Mutations in a minibinder against the Eurybiavirus antenna protein

Target, the antenna protein from Eurybiavirus: MKKTLNDTFCEWFEGEFDNWTQAASNPTKWAHIIVKHEKISEYRYHTSSRYSYMDKPYREQTVDIEYVCPELIIVHNPACDIVFKWTGIYFEGESDPDCEWNGQPLESKARLYENEYHTWDVGYWEGSEGFFHFKKNV

Starting binder: GLEEFKELLQDPEFQEFIKNILKELIEEYGKEEVFEMLKEIFKEIFEDEDIDDKEILNLINAVFVPYNGKFPPADNQ

This is the structural model for those sequences.
């Protein structure tokens, strides 16, 4: 059976990722973070982010996935939708204009590749100067 | 030992202690010198633990997180 873009998104999105290469290159600037996308179903994931030295995540969410069409997928957080569009090579994500986090407006960008996941919360904290470069752990 | 140190890193009071020490060291020596000092300290303290360079860098990263005080939700979805 031919793999759809929706199947590809699920396959790429699921897993555990970290930014070790980035953190090791500039350890006083980039925290070493572990991101986990645990599949509950093709429509629902448990997501978490933690500092590598901490056992407990600093962020944990259950997100719902809306497959609008093969080239357009929406990841629904409670107050923040991330809209992913297929570029021909990877999925490019941007937060919806009404996206909020902890009651404050948030602009968030993402890139999803087969074995990489990049995220950038633009201006959310002092020193937010570019993408985290997460690589999928095998 | 190494595992005991990692448990201390979970503790907010220890994180505050480390933050204050790093603040003083960085003000006196600069961030780059403190980085090199921490490399040698962790090599010496954990000499018997067969610690490698990756683990040393990971520990240095961990102790700088409280000092910077501004680390992000990386998975903001």

All structures and binding outcomes described here were predicted by computation, not measured.

The first variant changed binder Lys31 to Arg. The lysine, in helix 3, rested against target Thr28. Binding was predicted to be about as strong as in the starting binder, which remained the working design. Arginine kept the contact and added a hydrogen bond to the Thr28 backbone, but one long, positive side chain apparently served as well as the other.

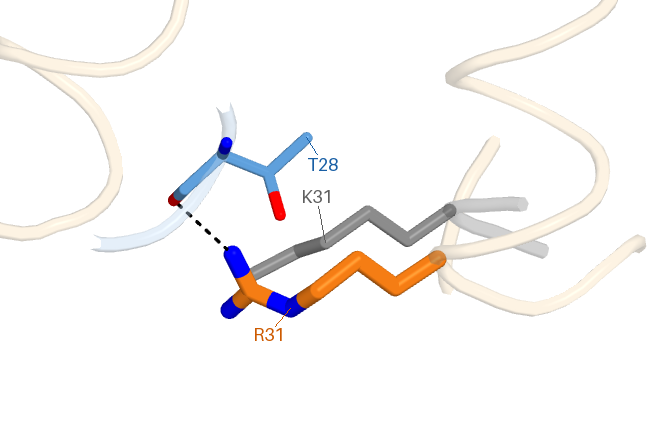
Binder Lys31 to Arg beside target Thr28, with the old side chain in gray, the new one in orange and target residues in blue. Dashes in these pictures mark polar contacts in a single prediction; a bond that most other predictions lack is treated as absent in the text.

Next came Pro72 to Val, in the binder's C-terminal loop, where the proline lay against target Trp125 and Phe132. This mutation was predicted to benefit binding, and the variant became the working design. Valine met target Tyr58 instead, while binder Phe71 picked up Trp125. Releasing proline's backbone constraint may have let the loop settle better among these aromatic rings.

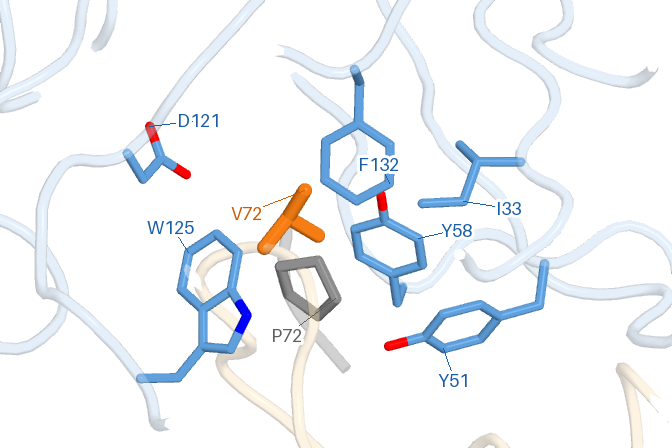
Binder Pro72 to Val, with target Tyr58, Trp125 and Phe132.

Binder Asn68 to Asp was combined with Asp75 to Ser. Asn68, in helix 4, hydrogen-bonded to the backbone of target Thr28, while Asp75, in the loop, only grazed target Tyr58 and Trp101. I read the prediction as a loss for binding, and the pair was dropped. The Thr28 bond disappeared, and the new residues merely brushed the target, Asp68 at Trp125 and Ser75 at Arg59. Aspartate lacks asparagine's amide hydrogen donor, a plausible cause, though the two mutations were not separated.

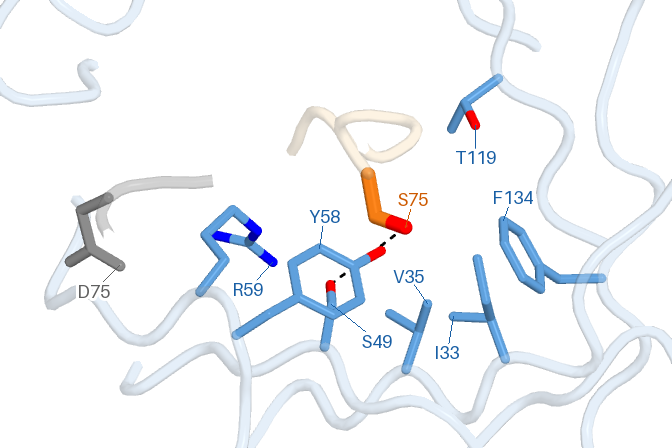
Binder Asp75 to Ser, with target residues including Tyr58 and Arg59.

Binder Lys54, which leaned on target Trp20 from helix 4, was changed to Glu. The modelled association was about as strong as in the working design, so lysine stayed. Glutamate also lay against Trp20, suggesting that the sign of the charge mattered little here.

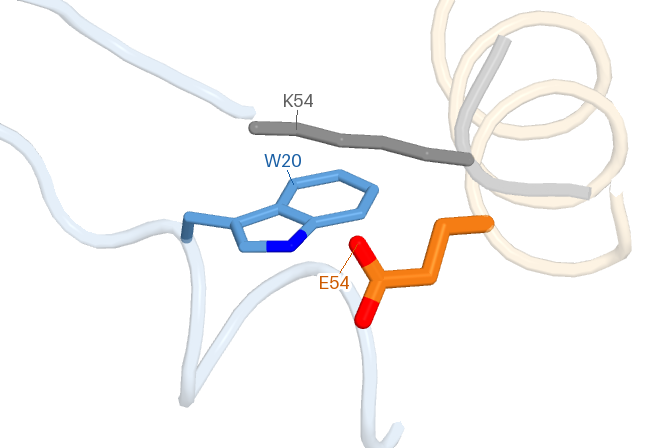
Binder Lys54 to Glu beside target Trp20.

Lys70 to Ile altered a binder loop residue that touched target Trp125. It was predicted to be detrimental and was not kept. The binder sat differently on the target, with Ile70 against target Tyr117 and Thr119, and binder Phe71 lost target Trp30. The shorter, branched side chain may have favored a less suitable loop arrangement.

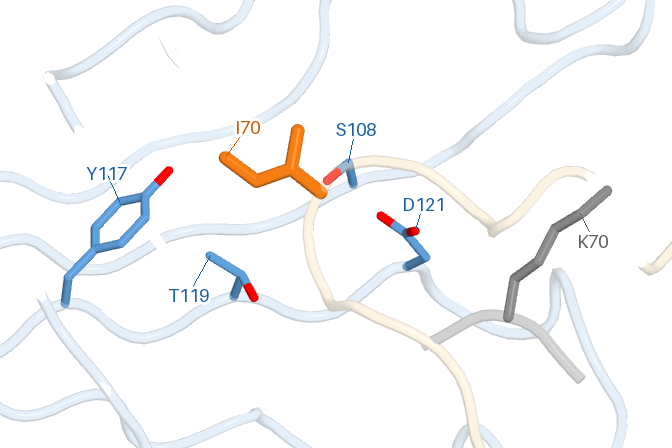
Binder Lys70 to Ile, with target Ser108, Tyr117, Thr119 and Asp121.

Another variant paired binder Pro66 to Asp with Ala74 to Arg. Pro66, in helix 4, had only slight contact with target Tyr53, as did the loop's Ala74 with target Trp101. To my eye the computed result was a loss, and both were discarded. Asp66 found no lasting partner, while Arg74 reached Trp101 but came close to target Arg59. The binder moved, giving up contacts that included Val65 with target Ala31. Repulsion between the arginines could have contributed, as could removing the proline.

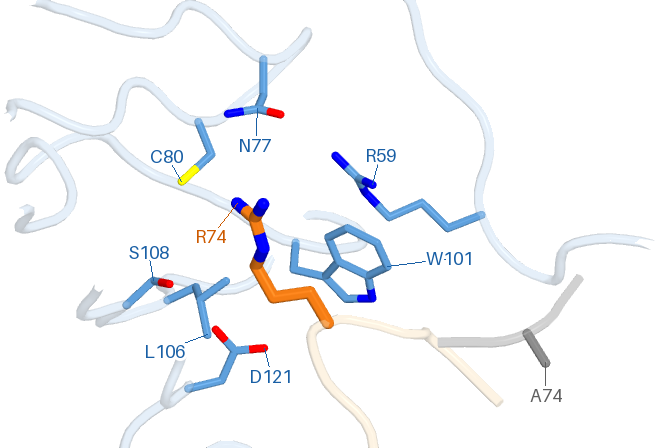
Binder Ala74 to Arg, with target residues including Arg59 and Trp101.

Binder Phe71 to Ile replaced a loop ring that contacted target Lys29, Trp30, Ala31, Trp125 and Phe132. Predicted binding was weaker than in the working design, and phenylalanine was retained. Isoleucine held on to Phe132 but otherwise turned to target Ile33 and Tyr58. Hydrophobicity alone seemed insufficient, probably because this patch suited the size and flat shape of a phenyl ring.

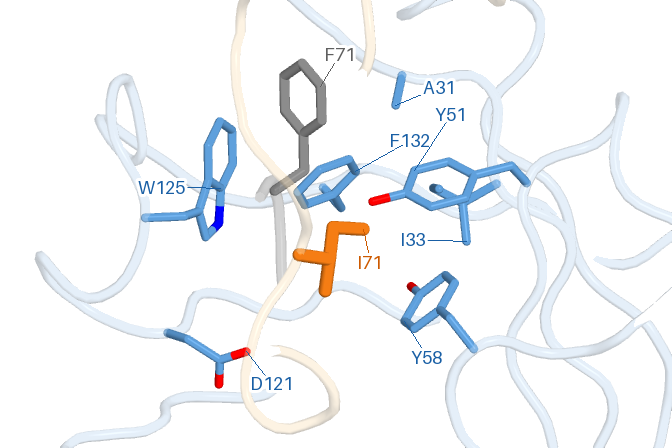
Binder Phe71 to Ile, with target Ala31, Ile33, Tyr58, Trp125 and Phe132.

Pro73, lying against target Asp121 and Trp125 in the same binder loop, was mutated to Asp. The change was expected to harm binding and was set aside. Aspartate only skimmed target Tyr58. It likely gave up both proline's nonpolar surface and its rigidity, and a negative charge would be an awkward neighbor for Asp121.

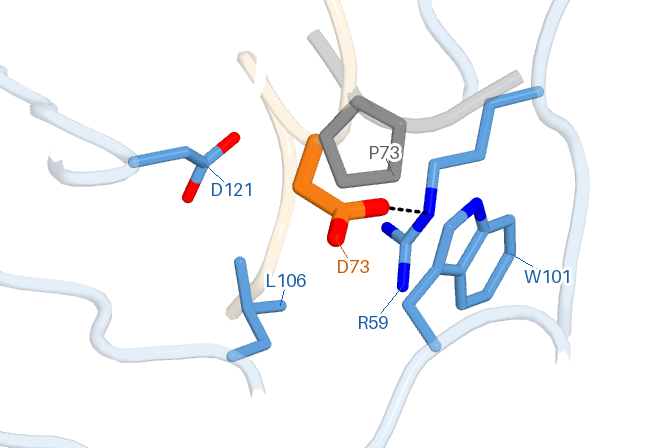
Binder Pro73 to Asp, with target Arg59, Trp101, Leu106 and Asp121.

Binder Lys70, next to target Trp125, was then changed to Asp. I took the prediction as a loss, so the working design stood. Aspartate still touched Trp125, but binder Phe71 lost target Trp30. As with isoleucine, a shorter side chain may have supported the loop less well, although the contacts did not establish a cause.

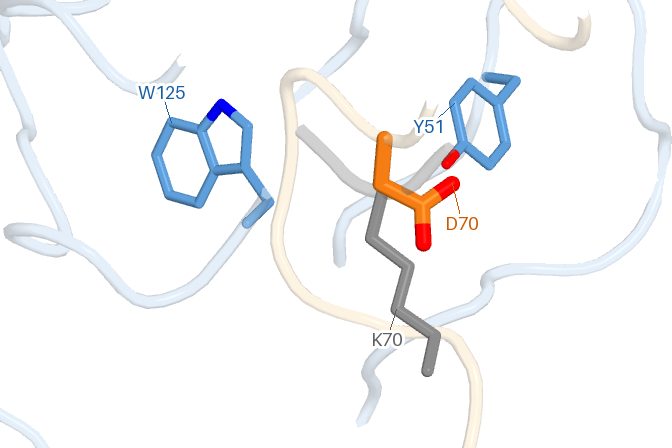
Binder Lys70 to Asp, with target Tyr51 and Trp125.

Asn68 to Tyr replaced the binder amide that hydrogen-bonded to the backbone of target Thr28. Computed binding was far weaker than in the working design, and the mutation was rejected. The model could not place the binder reliably, leaving no new contacts to interpret. Together with the aspartate variant, this suggested a need for a compact hydrogen-bond donor.

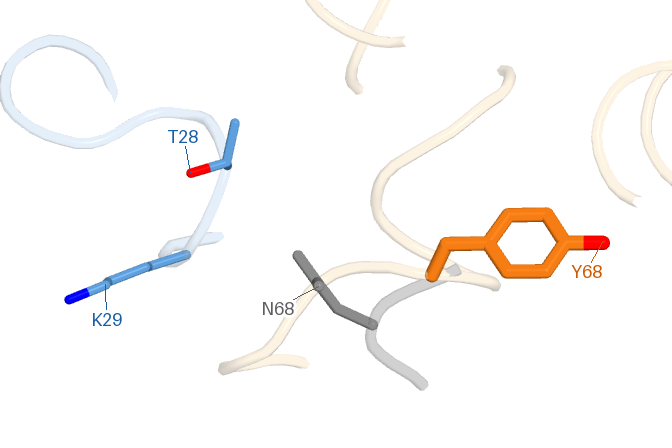
Binder Asn68 to Tyr, with target Thr28 and Lys29.

Binder Asn58, in helix 4, touched target Trp20 and hydrogen-bonded to target His32. Changing it to Trp was predicted to be highly beneficial, and this variant, still carrying Val72, became the working design. Tryptophan gave up the His32 bond but spanned target Trp20, Ser52 and Tyr53, hydrogen-bonding to Ser52. Binder Asn61 also gained contact with target Pro27. The indole probably filled space between the target's rings that asparagine had left open, while still offering a polar NH.

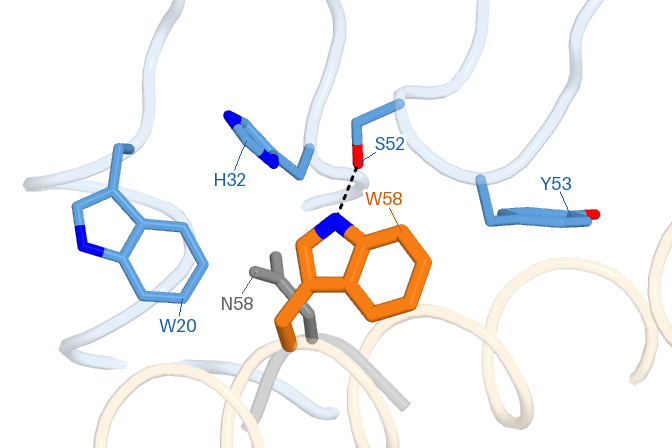
Binder Asn58 to Trp, with target Trp20, His32, Ser52 and Tyr53.

Binder Lys54 to Ala and Lys70 to Phe were tried together. The lysines had touched target Trp20 and Trp125, respectively. As I saw it, the pair made little predicted difference, and neither was carried forward. Ala54 nearly lost Trp20, while Phe70 lay against target Lys29, Trp30, Ala31 and Trp125 and made a backbone hydrogen bond to target Tyr51. Binder Phe71 lost Trp125, so the new ring may have partly taken over its neighbor's job. Opposing effects of the two mutations could also have cancelled.

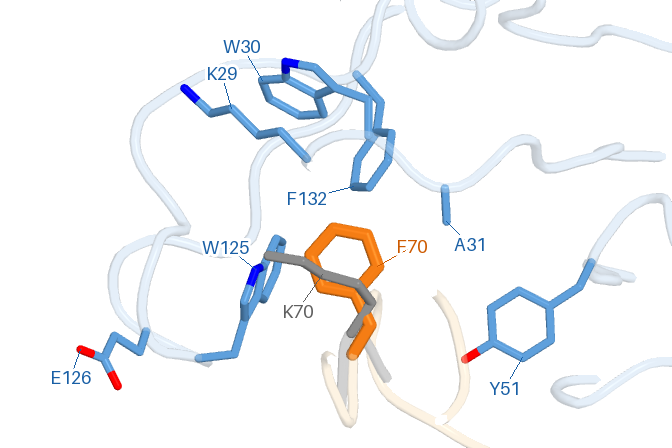
Binder Lys70 to Phe, with target Lys29, Trp30, Ala31, Tyr51 and Trp125.

Ala62 to Tyr enlarged a residue of binder helix 4 that sat against target Tyr53. The variant was predicted to bind far more weakly than the working design, so alanine stayed. No dependable bound arrangement emerged. The helix presumably approached Tyr53 closely enough to fit a methyl group but not a ring.

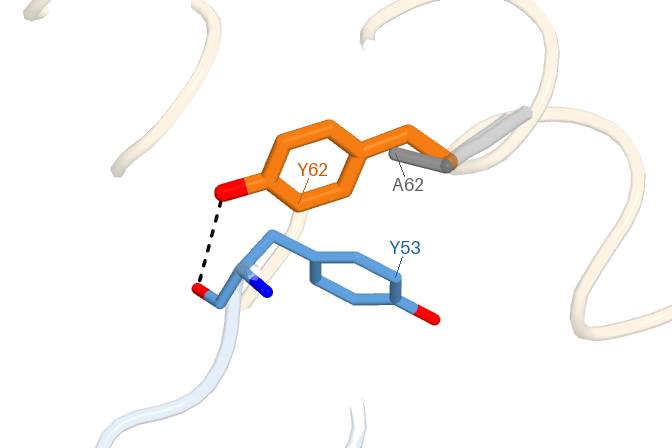
Binder Ala62 to Tyr beside target Tyr53.

Binder Val72 to Pro, a return to the original residue, was combined with Asp75 to Tyr. In the working design, Val72 touched target Tyr124 and Asp75 had no persistent partner. The pair was predicted to help binding and joined Trp58 in the new working design. Pro72 met target Tyr58. Tyr75 nestled against target Asn77, Ile82, Trp101 and Leu106, hydrogen-bonded to Asn77, and bonded through its backbone to target Arg59 and Asp121. A ring with a polar tip would suit this largely nonpolar pocket, though the gain could not be assigned to either mutation alone.

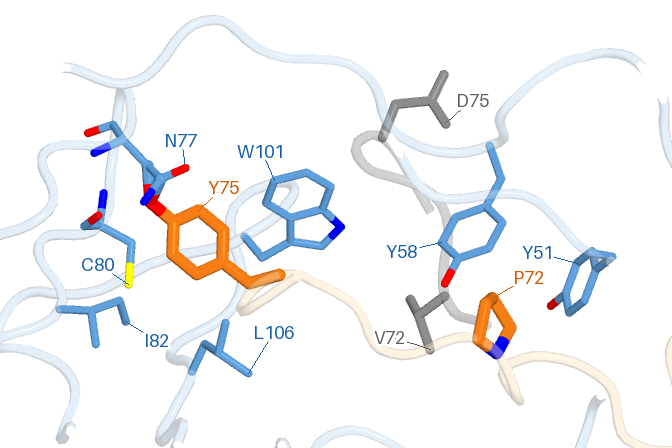
Binder Asp75 to Tyr and Val72 to Pro, with target Tyr58, Asn77, Ile82, Trp101 and Leu106.

Binder Leu9 to Lys was paired with Phe71 to Trp. Leu9, in helix 1, touched target Tyr53, and Phe71 contacted target Ala31, Trp125 and Phe132. I judged the computed result a large loss, and both were dropped. Lys9 still reached Tyr53, but Trp71 kept only Trp125. The larger ring may have fitted poorly, or the charge at position 9 may have been unwelcome beside Tyr53; the variant could not distinguish these.

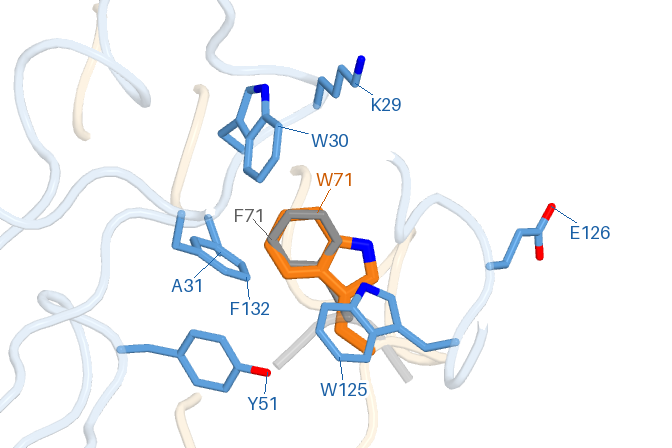
Binder Phe71 to Trp, with target residues including Ala31, Trp125 and Phe132.

Binder Lys70, by now only glancing off target Trp125, was changed to Trp. Modelled binding was far weaker than in the working design, and lysine remained. The binder's placement was too uncertain to give contacts. Phenylalanine had been tolerated in an earlier paired variant, so the cause may have been indole's greater bulk or a loop that had since rearranged.

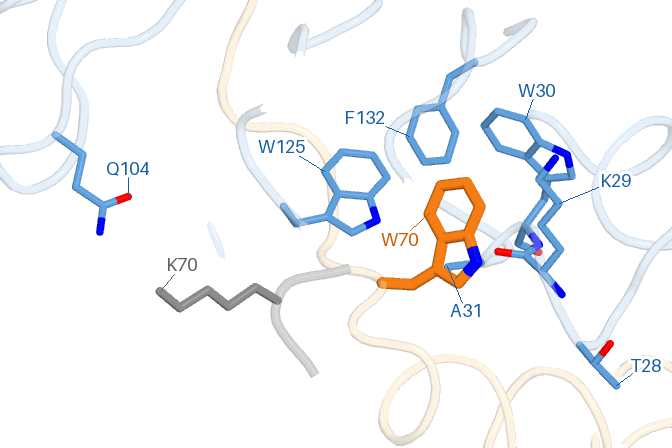
Binder Lys70 to Trp, with target residues including Lys29, Trp30, Trp125 and Phe132.

Ile41 to Glu changed a residue in binder helix 3 that had no regular contact with the target. It was predicted to be roughly neutral and was not adopted. Glutamate likewise stayed clear of the target, which probably explained the indifference, although binder Tyr75 lost its backbone bond to target Arg59.

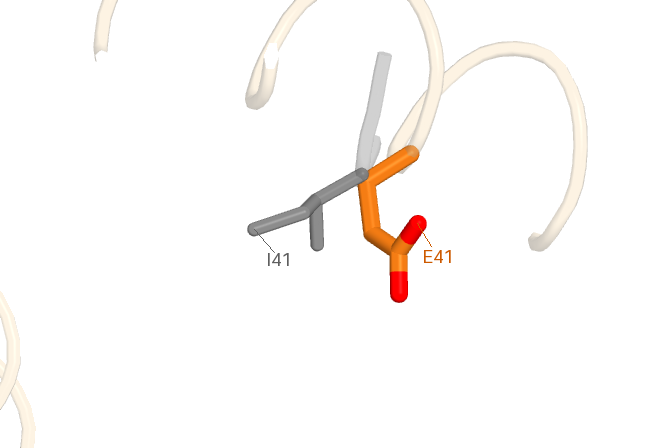
Binder Ile41 to Glu, with no target residue near enough to be drawn.

Binder Lys31 to Asn was combined with Pro72 to Phe. Lys31 rested on target Thr28 and Pro72 on target Tyr58. The prediction looked to me like a large loss, and the pair was discarded. No trustworthy complex was obtained. Phenylalanine may have crowded a site that accepted proline and valine, or asparagine may have lacked the reach of lysine and arginine.

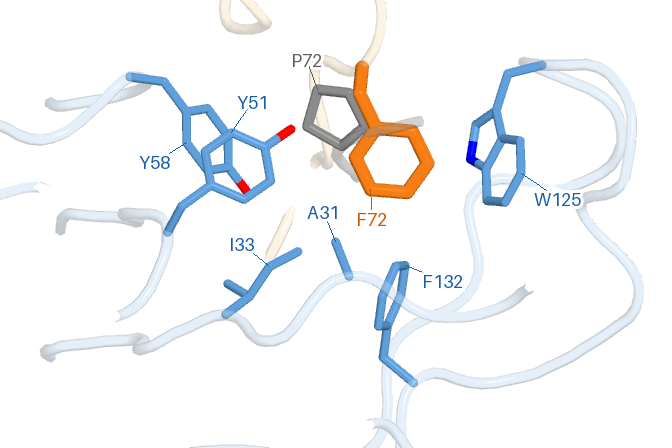
Binder Pro72 to Phe, with target residues including Tyr51, Tyr58, Trp125 and Phe132.

Gly69 to Asp altered the binder's loop just after helix 4, where the glycine made no sustained target contact. The variant was expected to bind far more weakly than the working design and was rejected. It had no well-defined position on the target, so contacts offered no explanation. Glycine allows backbone angles that other residues resist, and the loop may have needed them to turn.

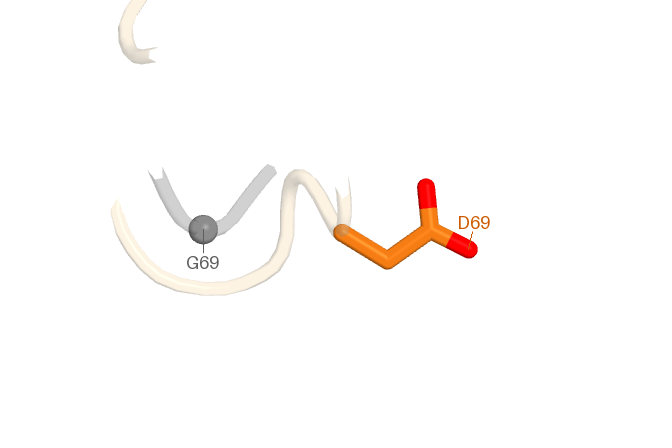
Binder Gly69 to Asp, with no target residue near enough to be drawn.

The best design overall differed from the start by Asn58 to Trp and Asp75 to Tyr, with Pro72 restored. It was predicted to bind far better than the starting binder, with a confidently modelled interface.

Its sequence: GLEEFKELLQDPEFQEFIKNILKELIEEYGKEEVFEMLKEIFKEIFEDEDIDDKEILWLINAVFVPYNGKFPPAYNQ

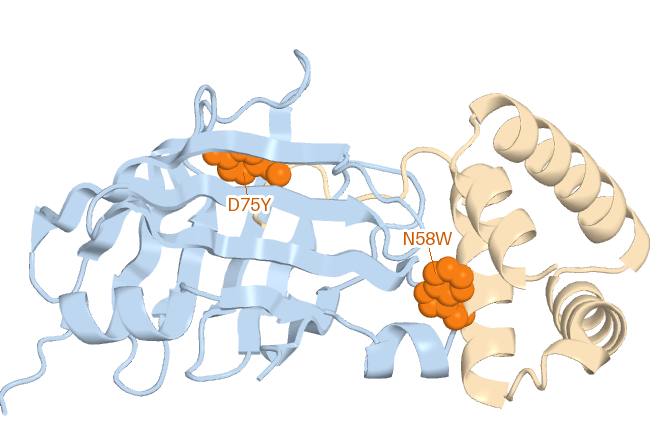
The whole final complex, with the target in pale blue, the binder in pale orange and the side chains that differ from the start as orange spheres.

Along binder helix 4, the predictions favored tryptophan at 58, bridging target Trp20 and Tyr53 and bonding to Ser52, a small residue at 62, and asparagine at 68 for the backbone of target Thr28. Binder Asn61 bonded to the backbone of target Pro27, Trp30 and His32, and binder Val65 lay against target Ala31, Tyr51 and Tyr53. From other helices, binder Leu9 and Gln10 met the target around Tyr53, and Lys31 and Phe35 around Thr28. Of these supporting residues, only Lys31 was varied alone, and it accepted arginine.

In the binder's loop, the predictions favored glycine at 69, phenylalanine at 71 against target Trp125 and Phe132, compact proline or valine at 72, and proline at 73. Tyrosine at 75, tested only alongside Pro72, occupied the pocket of target Ile82, Trp101 and Leu106, and binder Asn76 and Gln77 added hydrogen bonds to the target's strands. Nothing tried at 70 clearly improved on lysine, while 41 and 54 tolerated glutamate.

The predictions argued against tyrosine at binder positions 62 or 68, isoleucine at 70 or 71, tryptophan at 70, and aspartate at 69, 70 or 73. Less certainly, since these came in pairs, they disfavored larger rings at 71 or 72 and a positive charge near target Arg59. Overall, they favored aromatic side chains where the target appeared to have room, with small residues, backbone hydrogen bonds and the loop's shape preserved elsewhere.